Student: The target is a bacterial BrnT family toxin: MKEIIFEWDENKNQLNKVKHRIDFEEAKTVFYDDDAILFDDPDHSLEEERFLILGITEHDKLCIVSHCYRGEDNIIRIISARKATKNETKTYIRFAGGGRL

The starting binder is a nanobody, numbered sequentially along its chain: QVQLVESGGRLVQTGGSLRLSCAASGDTSGIRKMGWFRQAPGKEREFVAAIHLVLDYAYYADSVAGRFTISRDNAKNTVALQMNSLKPEDTAIYYCAAKKLNFNGPSIVYWGQGTQVTVSS

In silico complex, binder last:
């Protein structure tokens, strides 16, 4: 299988850092959270399928990361990242339980 | 890289209580969850309880819910399992486990060597 590669627009990364205090290097670490939850993003799915992943970063922040897949689905393009809302936090906790570590 | 040491397992009578402890040492940065599993003779290892160290929430197997409580010690990478209303079917080797974030692949799970709990009638 092909190696997973992360990419992004660096200008968007700088804007995201200013607006949300999260850069995309930190945001990509959410993809290594075994408890992360993947959602479809239907508002952007007609021309380029976009997804949201809810997970905890390496700096212990629960975040929503907007992304899409490129190449042969081995490239993850990060579009934006923000901290989770209270309701998203409740969703994460609800799904993270269930009899496993 | 991570060492887990359980303590507190012993023989107790039905209806009794027991507190297990697990201490993590070594490269403990990135540990996100710690928990307890158990294995009785002739059975598969089964989940007992876990606590998420970032969000500070605990969850339990149905068979122990309401009787067991997992907690963290503020003093260092230590979790405890308070076991109340013990039954003979709680007899098992109890293993501590820790899940550590891994940026080169799936998260890594570390295991302790286990501590024996025996509940007599």
């Amino acid at each position: 299988m092909k190696e997973i590669i992360f990419e992004w627009d660096e200008n968007k990364n700088q804007l995201n850092k200013v607006k949300h205090r999260i850069d995309f290097e930190e945001a990509k670490t959410v993809f290594y959270d075994d408890d992360a939850i993947l959602f479809d993003d239907p508002d952007h799915s007609l021309e380029e399928e976009r997804f949201l992943i809810l997970g905890i970063t390496e700096h212990d922040k629960l975040c929503i990361v907007s992304h899409c897949y490129r190449g042969e689905d081995n490239i993850i393009r990060i579009i934006s990242a923000r901290k989770a809302t209270k309701n998203e936090t409740k969703t994460y906790i609800r799904f993270a339980g269930g009899g496993r570590l | 890289q991570v060492q887990l040491v359980e303590s507190g397992g012993r023989l107790v009578q039905t209806g009794g209580s027991l507190r297990l402890s697990c201490a993590a040492s070594g490269d403990t940065s990135g540990i996100r969850k710690m928990g307890w599993f158990r294995q009785a003779p002739g059975k598969e290892r089964e989940f007992v309880a876990a606590i998420h160290l970032v969000l500070d929430y605990a969850y339990y197997a149905d068979s122990v819910a309401g009787r067991f409580t997992i907690s963290r010690d503020n003093a260092k990478n230590t979790v405890a399992l308070q076991m109340n209303s013990l039954k003979p079917e709680d007899t098992a080797i109890y293993y501590c486990a820790a899940k550590k974030l891994n940026f080169n692949g799936p998260s890594i799970v570390y295991w302790g060597q286990g501590t024996q709990v025996t509940v007599s009638s």

Where do they meet?

Tutor: The target offers helical residues, including Tyr32, Tyr92 and Ile93, strand residues around Ile56, acidic loops bearing Asp34, Asp35 and Glu58, and a tail ending in Leu101. All structures and binding outcomes here are computed predictions, not measurements. Each mutant is compared with the parent, the best design so far.

Student: Does L55D improve binding?

Tutor: No, predicted binding is far worse. The binder's Leu55, in CDR2, rests against target Ile56 and Tyr92. With aspartate, no reliable pose emerges, probably because a charge suits that greasy surface poorly.

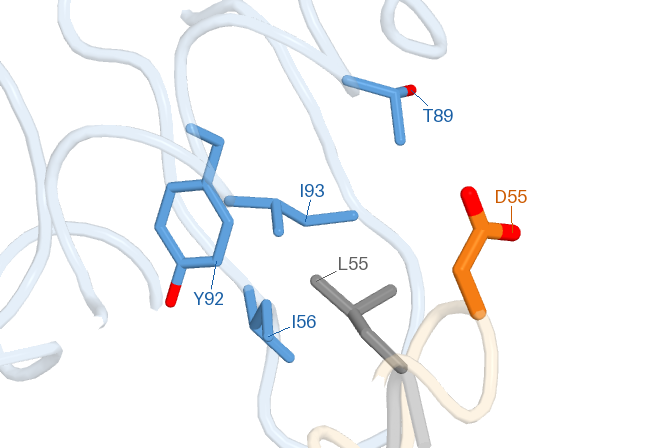
L55D near target Ile56 and Tyr92, with the old side chain gray, the new one orange and target residues blue. Here and below, any dashes link polar atoms that lie close in one sampled model; some don't hold up in repeat predictions, and the text doesn't count them.

Student: Gain, loss or no change from V109A?

Tutor: Essentially no predicted change, so the parent stays. The binder's Val109, in CDR3, only grazes target Leu101, and alanine makes no lasting contact. There seems little to lose.

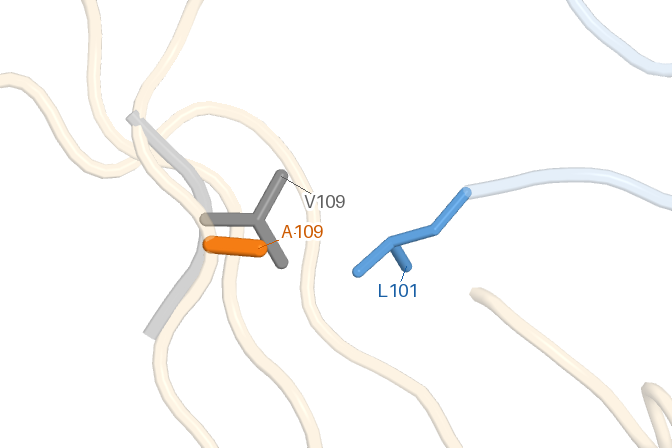
V109A beside target Leu101.

Student: And V109I, good idea or bad?

Tutor: Good idea: predicted affinity rises. The extra carbon turns that graze into packing against target Leu101, plausibly burying more nonpolar surface, and binder Lys99 settles against target Asp34. This becomes the parent.

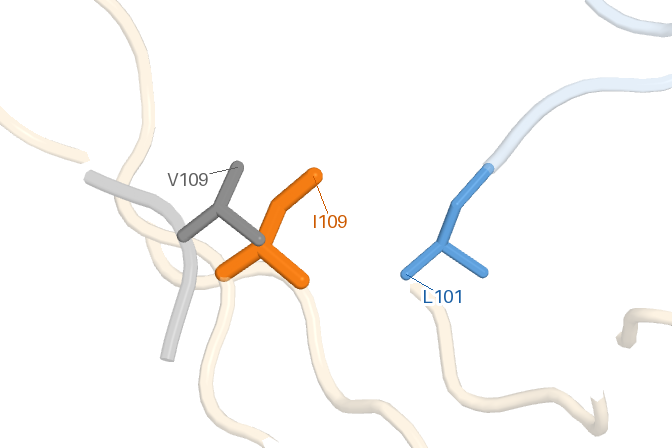
V109I beside target Leu101.

Student: Rate K33L/V54Y: helps, hurts or neutral?

Tutor: It hurts badly in the prediction, leaving no credible pose. In CDR1, Lys33 pairs with target Asp35, hydrogen-bonds to Ala96's backbone and touches the tail. In CDR2, Val54 sits against target Ile56 and Asp60. Lost charge, added bulk or both could be responsible.

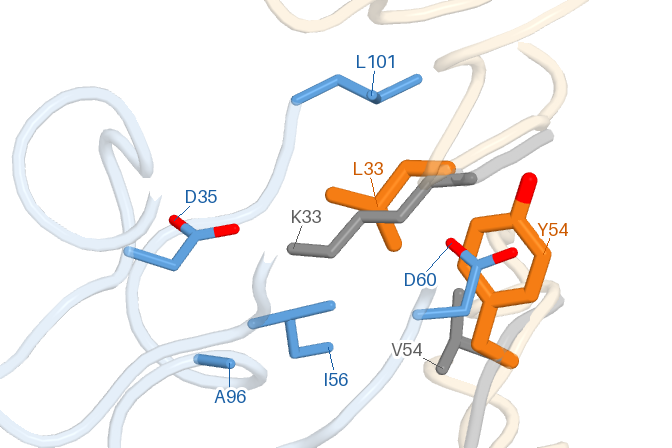
K33L/V54Y with target Asp35, Ile56, Asp60, Ala96 and Leu101.

Student: Tell me if Y59E/P106V compromises binding.

Tutor: Yes, predicted binding suffers. CDR2's Tyr59 lies against target Gly97 and Arg100, bonding to the latter's backbone. Glutamate bonds to the Gly98 and Gly99 backbone instead and loses Arg100. In CDR3, valine gives up Pro106's faint touch on target Asp34. Binder Lys99 also loses a salt bridge to target Asp35. Neither mutation can be singled out.

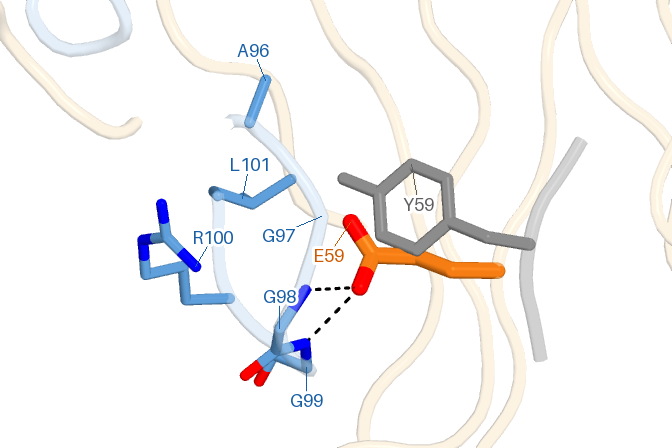
Y59E beside the target stretch from Ala96 to Leu101.

Student: Does L55W/L101Y improve binding?

Tutor: No, it is predicted to weaken it. Trp55 keeps leucine's contacts and adds target Leu62. The binder's own Leu101, in CDR3, touches target Glu58; as tyrosine it moves to Asp33 and hydrogen-bonds to Asp35. Meanwhile binder Val54 loses target Ile56, and binder Phe103 loses Tyr32, so the larger residues may disturb their neighbors.

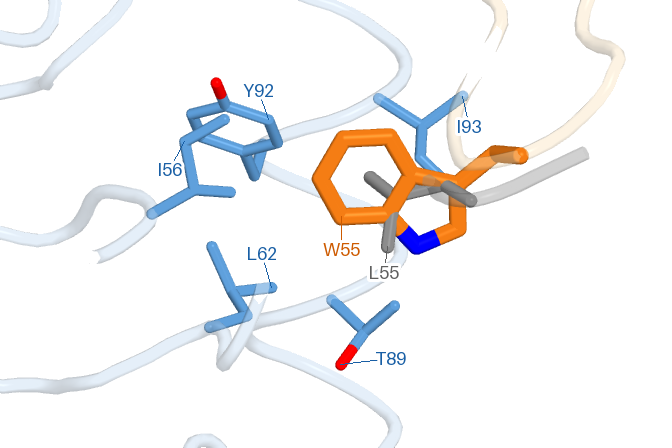
L55W among target Ile56, Leu62, Tyr92 and Ile93.

Student: Gain, loss or no change from L101P/F103Y?

Tutor: A predicted gain, and both CDR3 mutations are carried forward. Tyr103 keeps phenylalanine's contacts with target Thr29, Tyr32 and Glu58, while Pro101 gives up Glu58 and just brushes Tyr32. Several polar contacts disappear elsewhere, so contacts don't explain the gain. Proline might stiffen the loop, but the credit can't be divided.

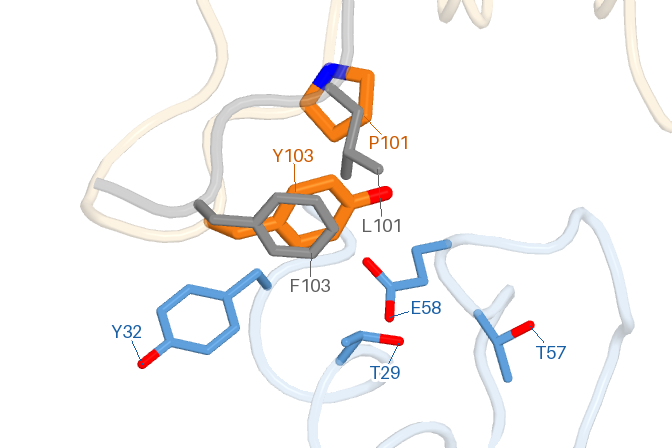
L101P/F103Y near target Thr29, Tyr32 and Glu58.

Student: Is V54W a good idea or a bad one?

Tutor: Bad: predicted binding drops sharply. Tryptophan still touches target Asp60 and bonds to its backbone, but loses valine's contact with Ile56. Together with the earlier tyrosine mutant, this suggests a large ring fits poorly here.

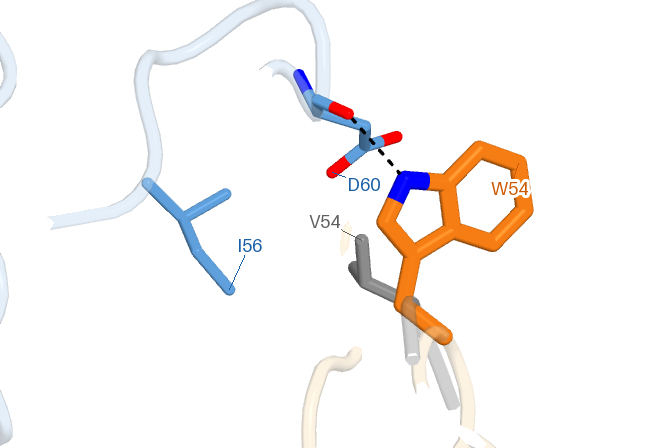
V54W beside target Ile56 and Asp60.

Student: How would you rate I109W?

Tutor: It hurts modelled binding severely. Ile109 only skims target Leu101 in this parent, whereas tryptophan packs against it. Binder Lys33 and Lys99 even move clear of the like-charged target Arg100. Those contacts don't explain the loss; the ring may simply be too bulky.

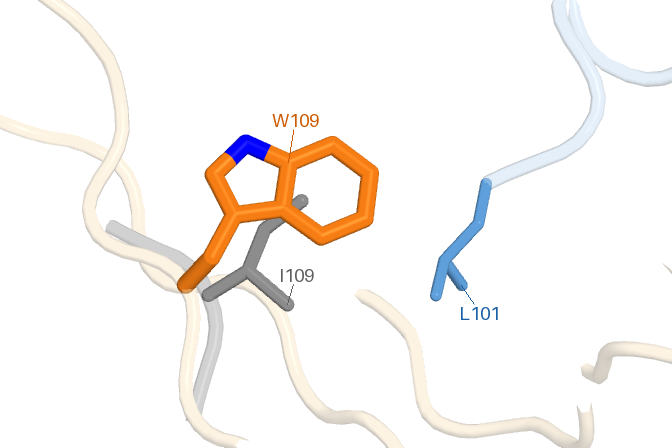
I109W beside target Leu101.

Student: Tell me whether Y103A compromises binding.

Tutor: Yes, heavily, according to the prediction. The binder's ring spans target Thr29, Tyr32 and Glu58, while alanine scarcely reaches Tyr32. Binder Arg32 and Lys33 gain polar contacts, but these apparently can't replace that broad packing.

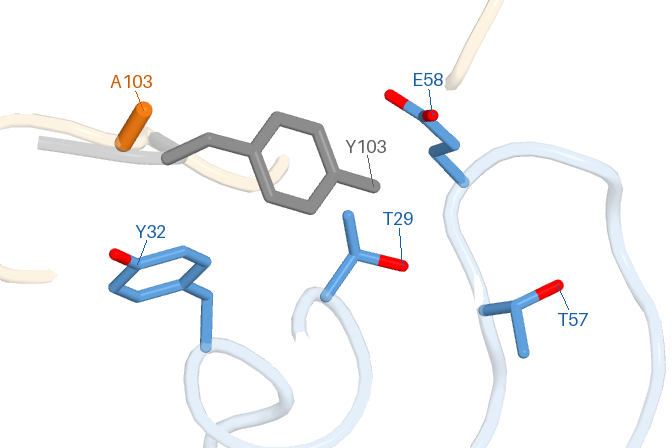
Y103A near target Thr29, Tyr32 and Glu58.

Student: Does G35L/S107Y improve binding?

Tutor: No, computed binding is worse. CDR3's Ser107 hydrogen-bonds to target Asp34; tyrosine packs there instead and also contacts Leu101, bonding to its backbone. CDR1's position 35 shifts its faint contact from target Leu101 to Gly98 and Gly99. Binder Lys33 and Phe47 lose packing on the tail's last residues, so either mutation may be displacing it.

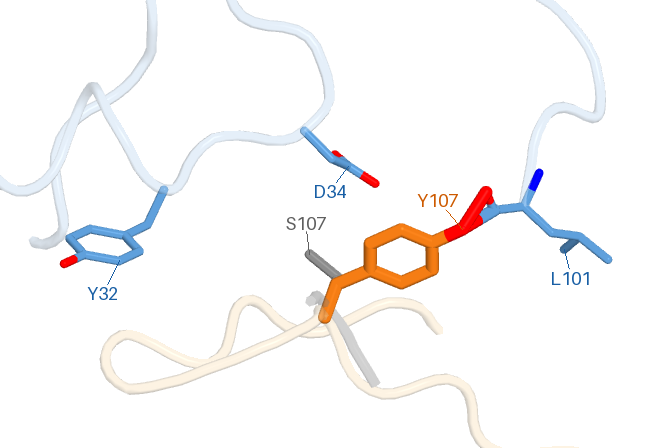
S107Y near target Tyr32, Asp34 and Leu101.

Student: Gain, loss or no change from S107R?

Tutor: A predicted loss, even though arginine trades serine's hydrogen bond for packing and a salt bridge with target Asp34. The contacts offer no clear reason, though a small side chain may fit better.

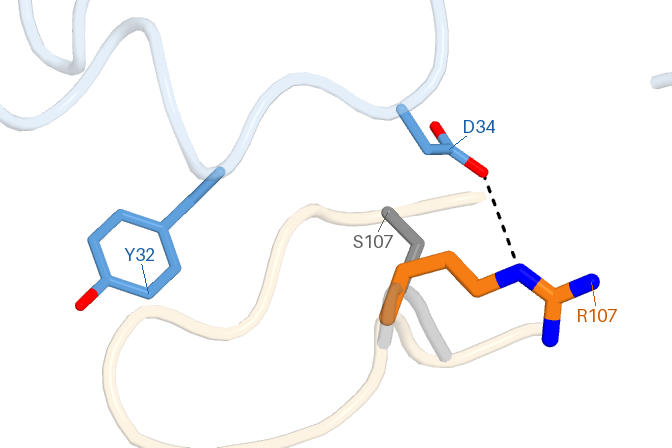
S107R near target Tyr32 and Asp34.

Student: What about M34W/Y103V, good idea or bad?

Tutor: Bad, as predicted binding falls. Binder position 34, in CDR1, hardly touches target Leu101 either way. Val103 keeps none of the ring's contacts, which is the likelier cause given the alanine result, although tryptophan may contribute.

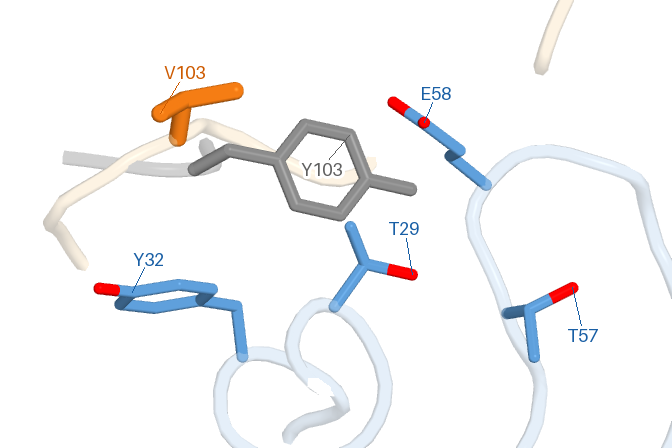
Y103V near target Thr29, Tyr32 and Glu58.

Student: Rate Y57F.

Tutor: It helps predicted binding and becomes the parent. This CDR2 ring stays on target Ile93 but leaves Ala96, whose backbone regains a hydrogen bond from binder Lys33. Shedding the hydroxyl may suit this nonpolar helix face.

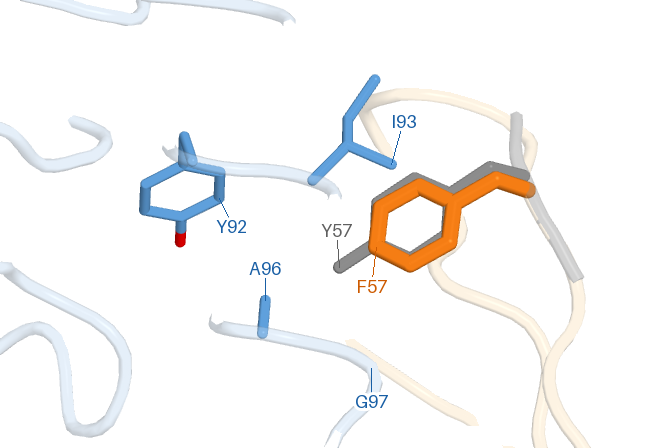
Y57F beside target Tyr92, Ile93 and Ala96.

Student: Tell me if F57R/Y103E compromises binding.

Tutor: Yes, the predicted loss is large. Arg57 still touches target Ile93, but brings charge to a hydrophobic residue. Glu103 keeps only target Tyr32, losing Thr29 and Glu58, and might repel the latter. Either could be costly.

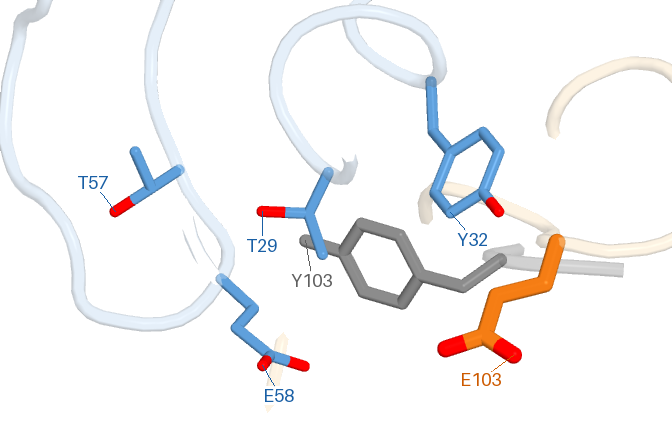
Y103E near target Thr29, Tyr32 and Glu58.

Student: Does Y59L improve binding?

Tutor: No, it lowers predicted binding. Leucine touches target Ala96 and Gly97 but loses tyrosine's packing and backbone bond at Arg100. Glutamate lost Arg100 too, so tyrosine's reach along the tail probably matters.

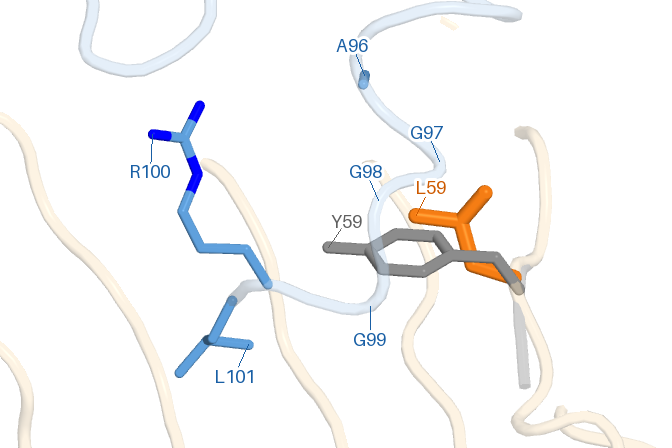
Y59L beside the target stretch from Ala96 to Leu101.

Student: Gain, loss or no change from K99R?

Tutor: No real predicted change, so lysine stays. At this CDR3 position, both form a salt bridge with target Asp34, pack against Leu101 and bond to its backbone. Either long, positive side chain seems to serve.

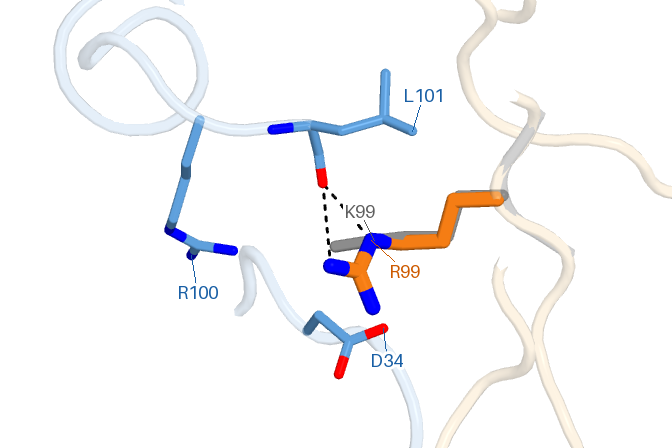
K99R near target Asp34, Arg100 and Leu101.

Student: And L55F, good idea or bad?

Tutor: Bad: predicted affinity declines. Phenylalanine keeps target Ile56 and Tyr92 and adds Leu62, Thr89 and Ile93. The added contacts don't account for a loss, but, as with tryptophan, a ring may fit less comfortably than leucine.

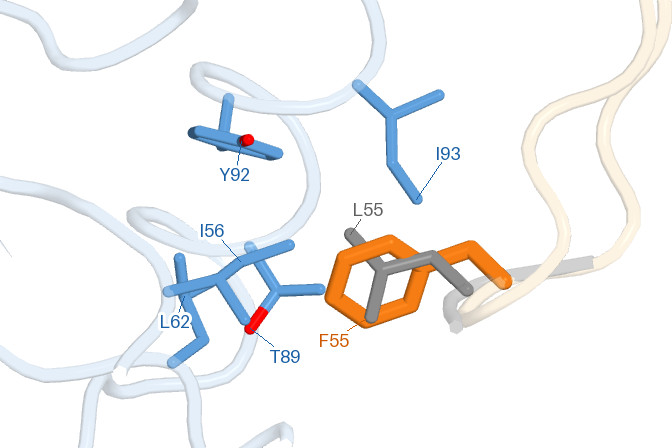
L55F among target Ile56, Leu62, Thr89, Tyr92 and Ile93.

Student: Which design is best overall?

Tutor: The one carrying Y57F/L101P/F103Y/V109I, predicted to bind far better than the start, with a confidently modelled interface: QVQLVESGGRLVQTGGSLRLSCAASGDTSGIRKMGWFRQAPGKEREFVAAIHLVLDFAYYADSVAGRFTISRDNAKNTVALQMNSLKPEDTAIYYCAAKKPNYNGPSIIYWGQGTQVTVSS

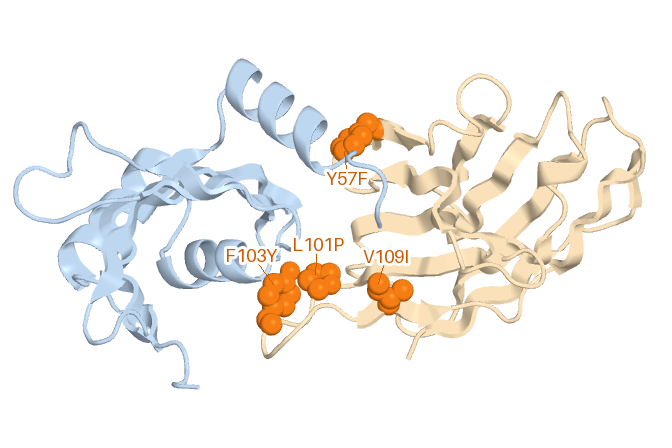
The final complex, target pale blue and binder pale orange, with side chains that differ from the start as orange spheres.

Student: So what does this target want from a binder?

Tutor: The predictions favor an aromatic ring at binder position 103, covering target Thr29, Tyr32 and Glu58, with the best design pairing Tyr103 and Pro101. In CDR2, they favor compact hydrophobic Val54 and Leu55 against target Ile56, and Phe57 against Ile93.

The target's tail is held by binder Tyr59 and framework Phe37 and Phe47, with isoleucine preferred nearby at 109. Its Asp35 and Asp34 pair with positive side chains at binder positions 33 and 99, while the small, polar Ser107 also bonds to Asp34.

The predictions argue against charge at 55, large rings at 54, 55 or 109, bulk at 107, and removing the rings at 59 or 103. Extra contacts alone often fail to improve modelled binding, so fit appears to matter more.